# Substitutions in a nanobody against a cupin

The surface this nanobody covered on its target, a cupin, was a patch of beta strands bordered by loops. It offered exposed aromatic and aliphatic side chains, interspersed with polar groups available for hydrogen bonding.

Target sequence: MVTVTSPKHMLEYDGCTLNIFHPSKGEGLPRHQHTFSHVTVCHAGSIVVRKEGKELIMTKETQPVNLNADEWHEIEALEDNTVFVNVFATGKY

Starting nanobody: EVQLVESGGGVVQPGGSLRLSCVASRILLRNSFMAWYRQTPGNQRDWLATIMSPDGKVYADSVKGRFTVSRDNAKNTVYLQMNSLRPEDTALYYCRDENRDYWGQGTLVTVSS

Predicted complex (target, then binder):
């Protein structure tokens, strides 16, 4: 199981919340589902996003991705010095 | 002064249920990853469950299917519903604000025949 991490920083701006994570290799957000949609961005290092039997490896070169409400998914840092950001609407969920 | 206060602990027979509460003052729990841990004497605190902000839930294998974490934003409270309790669940239970690194004082759960 991916070791659960929590945001290093949280920022609210113009109706959006950004949760900024600084995981070590093997840390992230283990398999879960939630009632909100969010965008995931890999800013540094690399992550894998796993959903519905598919994997997407993301780096700073990868377009941000949408993760839909109620989809089971997992995010894992593949290396140390990884930074990823989840962005979602503040207070809607 | 920020405080997390756990409650709902007590003595229960094996197979029984308890619901723990964690109420926060001076901060909004909706903005944090909130977690439950437990500790037996002489041991490290064991992680049990995390409820993510705004939601999303993750459980340790040892409690998956028996324990449920939830949050009531209107009451600024996080809950741990514990079902099918076993003697090995006897421990001091803590809630933690993972974003801000605040801990409560703990509530004792004793599961005994």
């Amino acid at each position: 199981m991916v070791t659960v991490t929590s945001p290093k920083h949280m920022l609210e701006y113009d109706g959006c919340t950004l949760n900024i994570f600084h995981p070590s290799k093997g840390e992230g957000l283990p398999r879960h589902q939630h009632t909100f949609s969010h965008v995931t961005v890999c800013h540094a290092g690399s992550i894998v996003v796993r959903k519905e039997g598919k994997e997407l490896i993301m780096t700073k070169e990868t377009q941000p991705v949408n993760l839909n409400a109620d989809e089971w998914h997992e995010i894992e840092a593949l290396e140390d010095n990884t930074v990823f950001v989840n962005v979602f609407a503040t207070g809607k969920y | 002064e920020v405080q997390l206060v756990e409650s709902g602990g007590g003595v229960v027979q094996p197979g029984g249920s308890l619901r723990l509460s964690c109420v926060a003052s001076r901060i909004l729990l909706r903005n944090s990853f909130m977690a439950w841990y437990r500790q037996t004497p002489g041991n490290q605190r064991d992680w049990l469950a995390t409820i993510m902000s705004p939601d999303g839930k993750v459980y340790a294998d040892s409690v998956k299917g028996r324990f449920t974490v939830s949050r009531d934003n209107a009451k600024n409270t996080v809950y741990l519903q514990m079902n099918s309790l076993r003697p090995e669940d006897t421990a001091l239970y803590y809630c933690r604000d993972e974003n801000r690194d605040y801990w409560g004082q703990g509530t004792l759960v004793t599961v005994s025949s």

All structures and outcomes here came from model predictions, not from experiments. Numbering runs sequentially along each chain rather than following an antibody scheme.

At the start, binder F33 in CDR1 lay against target T5, S6, P7, F21 and L29, while the binder's framework W47 covered target M1 and V4. In CDR2, binder M52, P54, D55 and V58 lined the target loop from L29 to F36. CDR3 met target S6 and P7. In each round, a script made substitutions in the current lead, the best nanobody so far.

## Round 1: Y59P

Our calculations indicated that Y59P was roughly neutral toward complex formation. This CDR2 tyrosine had only grazed target M1, and proline made no lasting contact, so there was probably little to lose. The starting design remained the current lead.

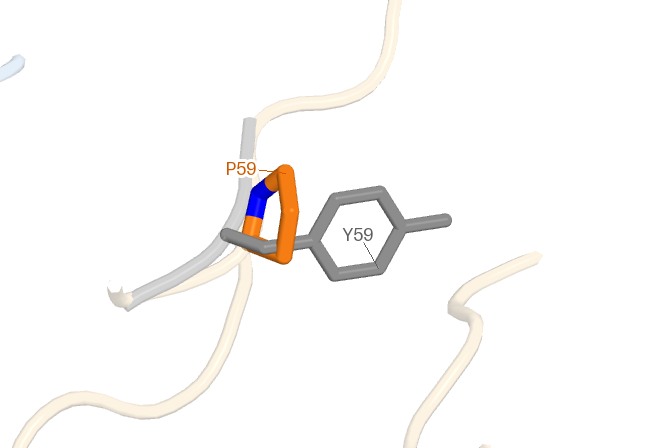
Y59P, with the old side chain gray and the new one orange; target residues, blue in close-ups, were too distant to draw here. Dashes in these pictures mark polar contacts in a single prediction; the text goes by what most predictions agree on, which may be fewer bonds.

## Round 2: S53M and K57L

The S53M and K57L variant showed essentially unchanged predicted binding. In CDR2, serine had skimmed target N19, F36 and F88, whereas the longer methionine rested against T17 and F88. Leucine, like lysine before it, only brushed target H32 and Q33. The added hydrophobic contact brought no net benefit, and neither substitution was kept.

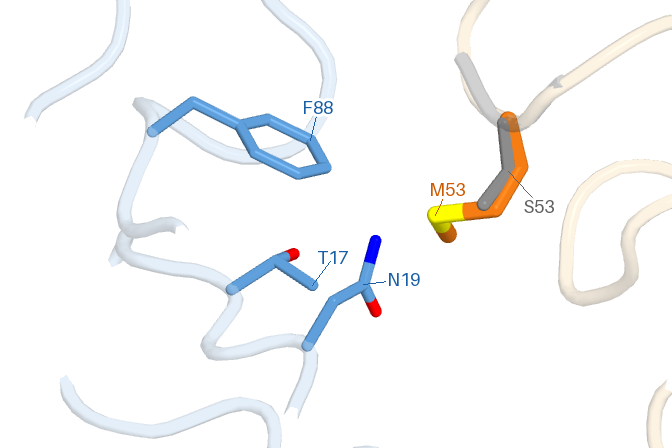
S53M beside target T17, N19 and F88.

## Round 3: D55E and Y59E

For D55E with Y59E, predicted binding was higher, and this variant became the current lead. Binder E55 preserved the aspartate's contacts with target H34, T35 and F36, including hydrogen bonds to the T35 backbone and side chain. Binder E59 had no persistent partner. Elsewhere, binder T50 settled against target V4, while binder N31 eased away from target M10. These small shifts did not clearly explain the gain.

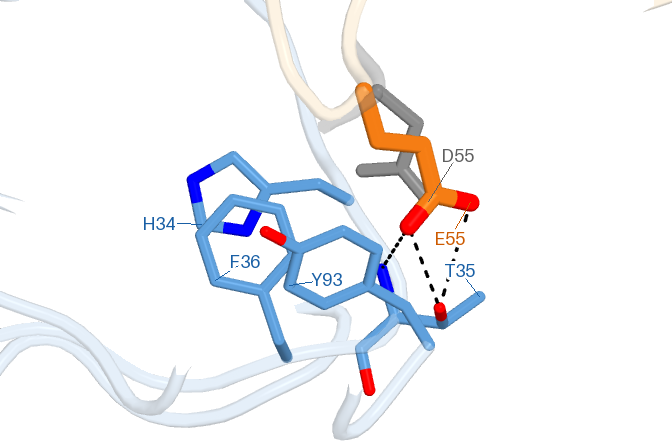
D55E with target H34, T35, F36 and Y93.

## Round 4: P54H and E98L

P54H and E98L left the nanobody a much weaker predicted binder and were discarded. Proline had nestled among target F36, F88 and Y93; histidine traded F88 for H34. In CDR3, leucine touched target S6 but lacked the earlier backbone hydrogen bond to it. Binder E55 also lost its bond to the target T35 backbone. New hydrogen bonds to target E12, N19 and Y93 apparently could not compensate.

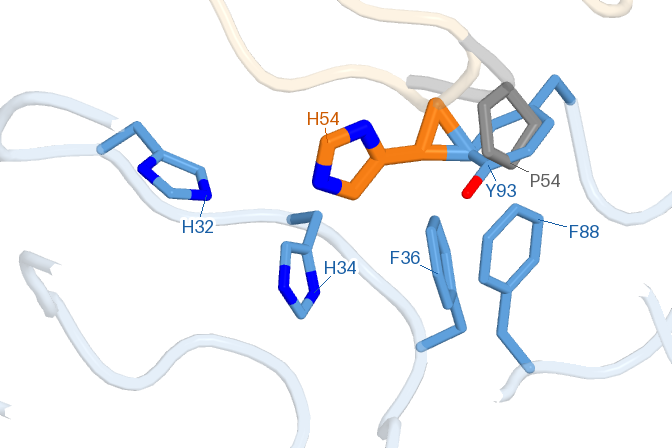
P54H among target H32, H34, F36, F88 and Y93.

## Round 5: F33W and V58F

Our calculations indicated that F33W with V58F strongly disfavored complex formation, so the current lead stood. Tryptophan gained target M10 but lost T5, and phenylalanine spread from target P30 onto V4, L29 and H32. Meanwhile, binder T50 lost target V4, binder M52 lost target L29, and binder E98 lost its bond to target S6. The larger rings may have displaced their neighbors.

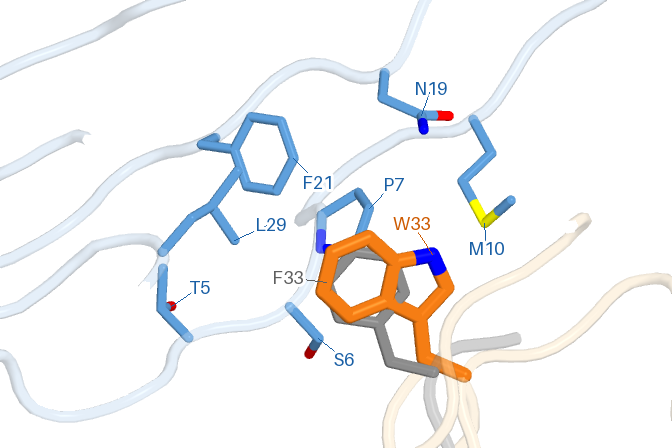
F33W with nearby target residues, including P7, M10, F21 and L29.

## Round 6: P54G

The P54G variant showed far poorer predicted binding and was dropped. Glycine kept only faint contact with target F36 and Y93 and none with F88. Binder S53 picked up target N19 and F88, but binder E55 loosened its hold on target T35. Proline probably supplied both a nonpolar surface for the aromatic cluster and a backbone restraint that positioned CDR2.

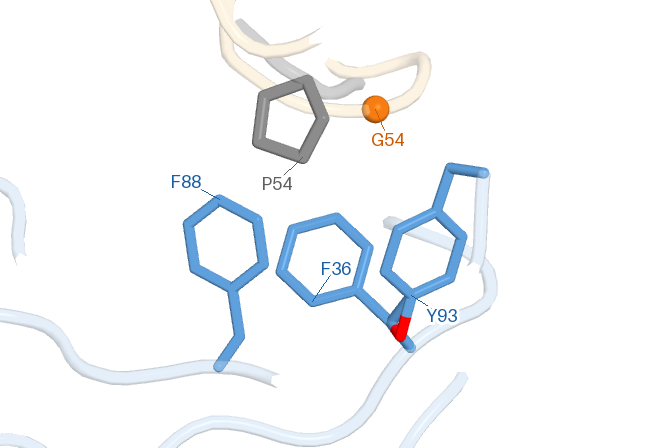
P54G facing target F36, F88 and Y93.

## Round 7: F33W and N99F

For F33W with N99F, computed binding was much lower, and neither was kept. In CDR3, asparagine had lightly touched target S6, P7 and M10, whereas phenylalanine pressed against P7, H9 and M10. Tryptophan again lost target T5, and binder M52 again lost target L29. That repetition suggested crowding by tryptophan, although F33W was never tested alone.

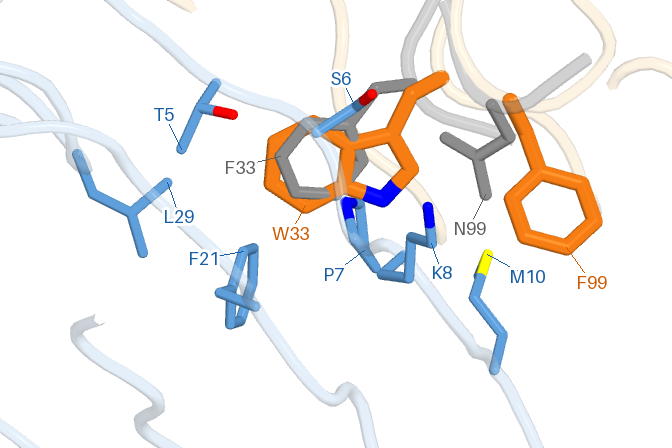
F33W and N99F with target residues including S6, P7, M10, F21 and L29.

## Round 8: E55D

E55D left the nanobody about as good a binder in the predictions, and the current lead retained E55. Both acids made the same contacts with target H34, T35 and F36, so side chain length seemed unimportant. Because this reversal left only Y59E in place, it pointed to that substitution as the likelier source of the round 3 gain, though no direct contact explained why.

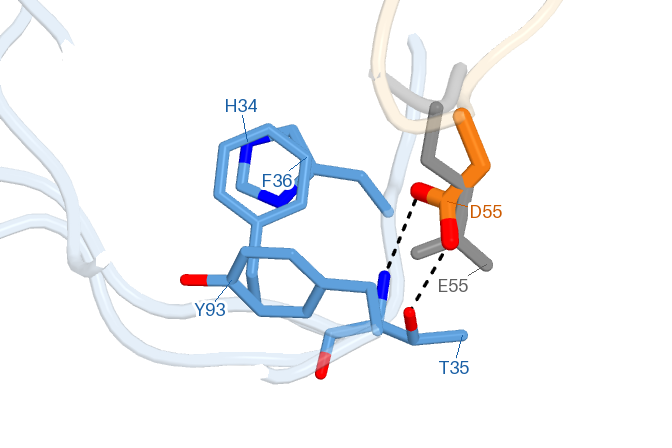
E55D beside target H34, T35, F36 and Y93.

## Round 9: M52E

Our calculations indicated that M52E strongly disfavored complex formation, and it was rejected. Methionine had lain against target L29 and H32, but the glutamate variant could not be placed reliably on the target. Burying a charge at this largely nonpolar contact would plausibly have been costly.

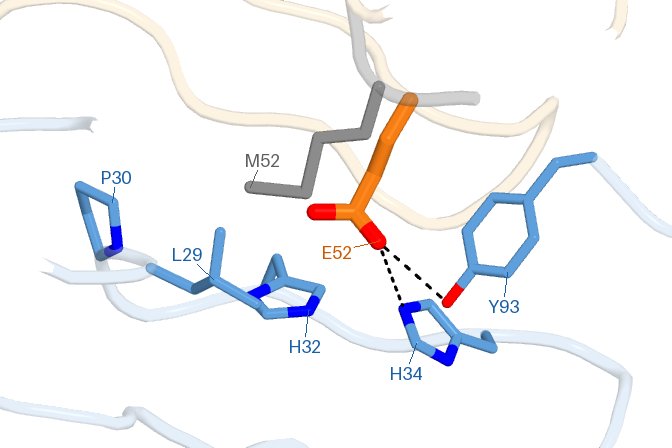
M52E near target L29, P30, H32, H34 and Y93.

## Round 10: T50L

The T50L variant showed poorer predicted binding and was set aside. Both threonine and leucine at this CDR2 position leaned on target V4, so the contacts did not explain the decline. Leucine may simply have been too large for the space.

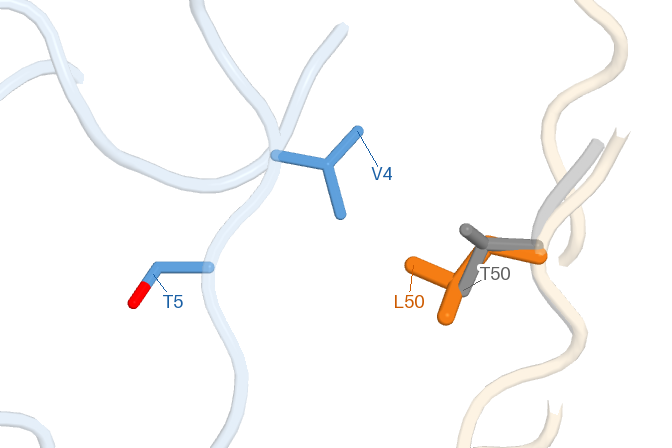
T50L next to target V4 and T5.

## Round 11: R30K and N99F

For R30K with N99F, modelled binding was much lower, leaving the current lead in place. In CDR1, lysine gave up arginine's marginal contact with target E12, while phenylalanine in CDR3 again covered target P7 and M10. N99F had now appeared in two large losses, which made it suspect without isolating its effect.

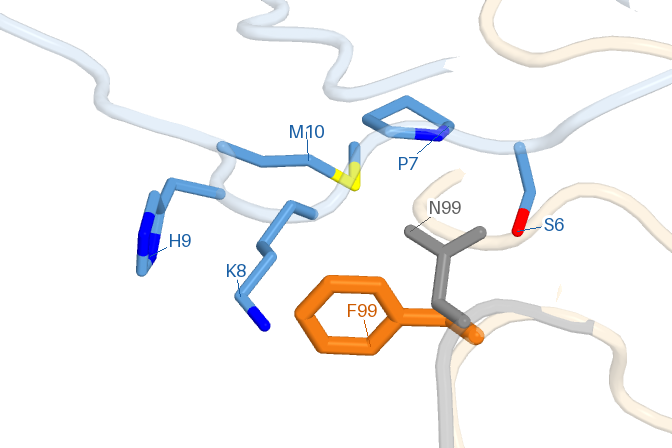
N99F along target S6, P7, K8, H9 and M10.

## Round 12: N31I and F33Q

N31I and F33Q left the nanobody a far weaker predicted binder, and both were discarded. Isoleucine met target E12 in place of asparagine's slight contact with M10. Glutamine retained target S6 and P7 and hydrogen bonded to the T5 backbone, but abandoned F21 and L29. Losing that hydrophobic contact was a plausible cost, as was placing a nonpolar group against an acid.

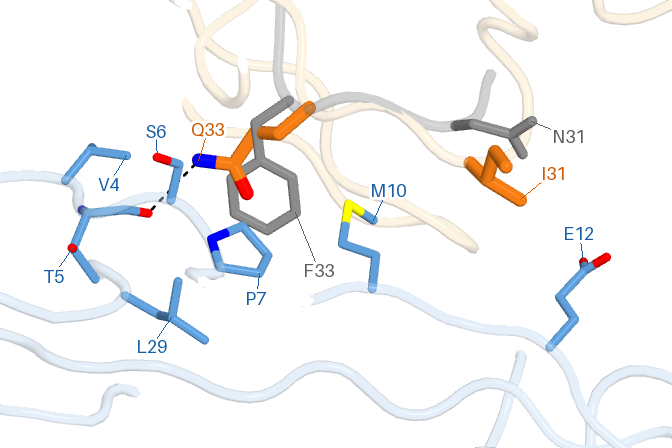
F33Q and N31I with target residues including T5, S6, P7, E12 and L29.

## Round 13: S53A

Our calculations indicated that S53A was about neutral toward complex formation, and serine stayed. Alanine preserved the hydrogen bond from this position's backbone to target N19, and binder N31 regained target M10. The serine hydroxyl therefore appeared dispensable.

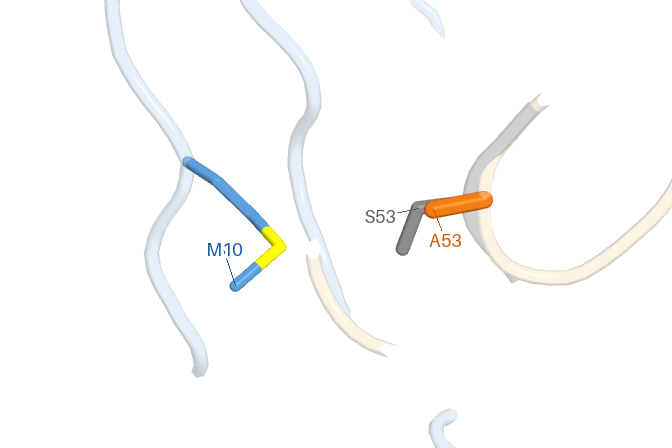
S53A near target M10.

## Round 14: S53Y

The S53Y variant showed little change in predicted binding and was not adopted. Tyrosine kept the backbone bond to target N19 and laid its ring against target M10 and F88. The site evidently had room for a large side chain, but, as with methionine, covering more surface was not enough.

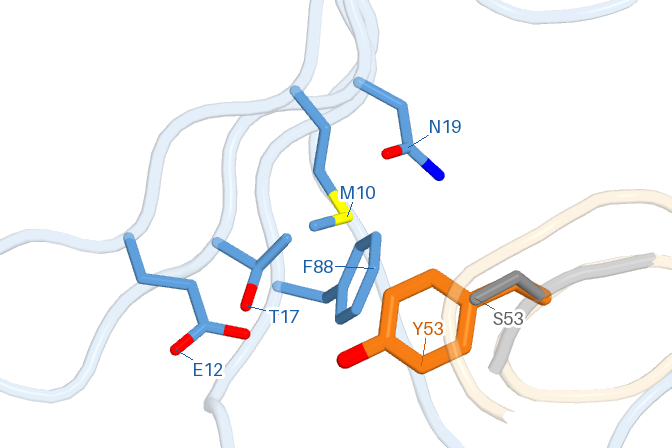
S53Y among target M10, E12, T17, N19 and F88.

## Round 15: E55G and N99F

For E55G with N99F, predicted binding was far lower, and the pair was dropped. No dependable arrangement of the complex emerged. Glycine removed the carboxylate that had hydrogen bonded to target T35, but with N99F also replacing the asparagine near target P7, the loss could not be assigned to either substitution.

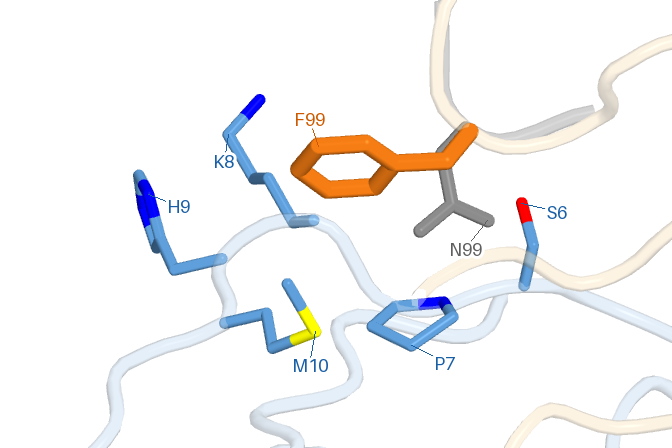
N99F beside the target stretch from S6 to M10.

## Round 16: S53G

S53G left the nanobody a weaker binder in the model and was not kept. The backbone bond to target N19 disappeared, although binder M52 gained contact with target V4. Since alanine had been tolerated, glycine's flexibility was a likelier cause than the missing hydroxyl.

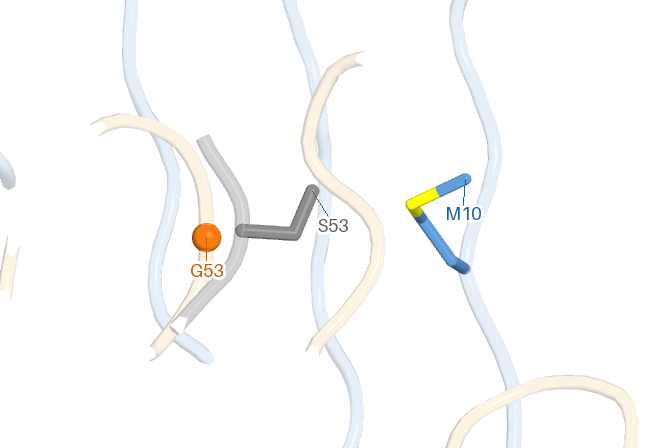
S53G with target M10.

## Round 17: G56L

Our calculations indicated that G56L strongly disfavored complex formation, so glycine stayed. This CDR2 residue had just skirted target Q33 and H34, and the leucine variant's position on the target was uncertain. There may have been no room for a side chain, or the loop may have needed backbone angles that glycine adopts most easily.

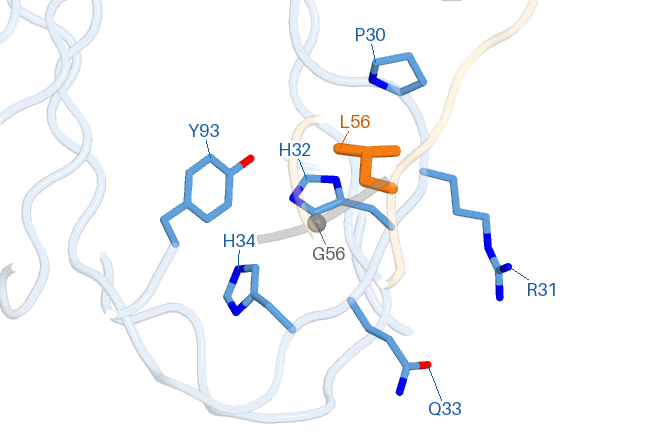
G56L near target P30 through H34, and Y93.

## Round 18: P54H and N99S

The P54H and N99S variant showed much poorer predicted binding and was rejected. Its modelled complex was too uncertain for contacts to be read. Proline had fitted against the target's aromatic cluster, whereas asparagine had only brushed target S6, P7 and M10. The result matched the earlier losses on replacing binder P54, though N99S could have contributed.

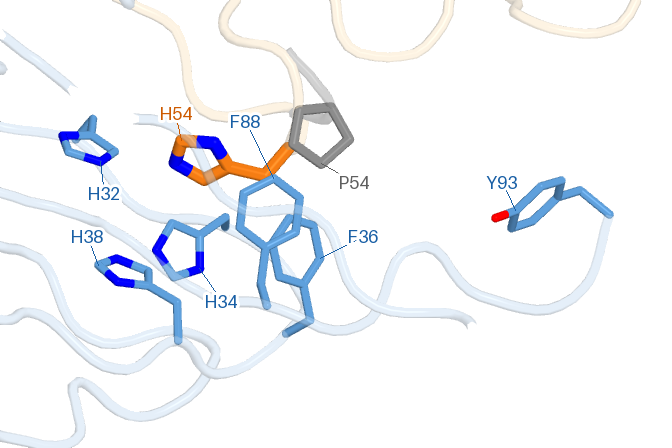
P54H with target residues including H34, F36, F88 and Y93.

## Round 19: S53R

For S53R, predicted binding was higher, and the variant became the current lead. Arginine kept serine's backbone bond to target N19 and extended along target M10. It formed a salt bridge with target E12 and hydrogen bonded to target N19 and the backbones of L11 and L18. Its long stem and charged tip apparently satisfied polar groups that methionine and tyrosine had left unused.

In CDR3, binder N99 gained a hydrogen bond to the target P7 backbone and closer contact with target M10, while binder E98 lost its bond to target S6.

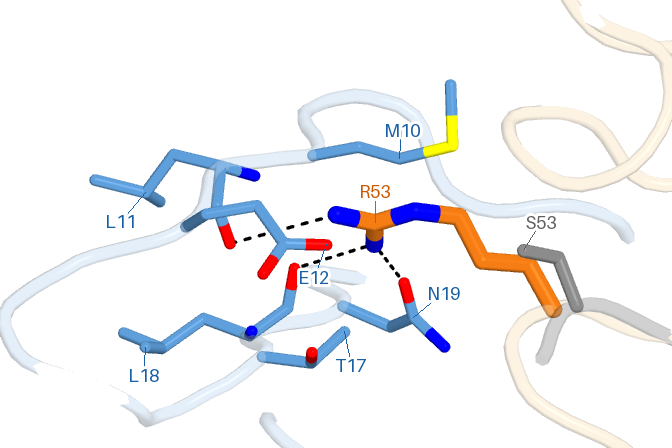
S53R with target M10, L11, E12, T17, L18 and N19.

## The final design

The best design overall carried S53R, D55E and Y59E, and was predicted to bind far better than the starting nanobody, with a confidently modelled interface.

Final sequence: EVQLVESGGGVVQPGGSLRLSCVASRILLRNSFMAWYRQTPGNQRDWLATIMRPEGKVEADSVKGRFTVSRDNAKNTVYLQMNSLRPEDTALYYCRDENRDYWGQGTLVTVSS

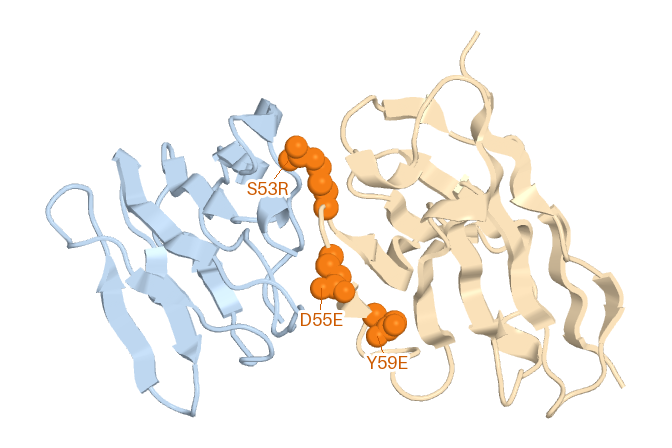
The whole final complex, with the target pale blue, the binder pale orange and side chains that differ from the start as orange spheres.

## What this target wants from a binder

The predictions favored a closely fitted nonpolar center: binder F33 against target P7, F21 and L29, binder M52 against target L29 and H32, and binder P54 against target F36 and F88. Binder W47 and T50 extended that surface over target V4, and binder V58 covered target P30.

Around this center, they favored specific polar partners. Arginine at binder position 53 reached target E12 and nearby backbone groups, and either acid at binder position 55 suited target T35. Glutamate at binder position 59 probably helped, for reasons the contacts did not reveal.

The predictions argued against a negative charge at binder position 52, glycine at 53 or 54, and leucine at 50 or 56. Variants containing F33W, F33Q, P54H, V58F or N99F also fared badly, although each was tested only alongside another substitution. Extra hydrophobic bulk never improved predicted binding; the best explained gain came from matching polar groups while leaving the nonpolar center intact.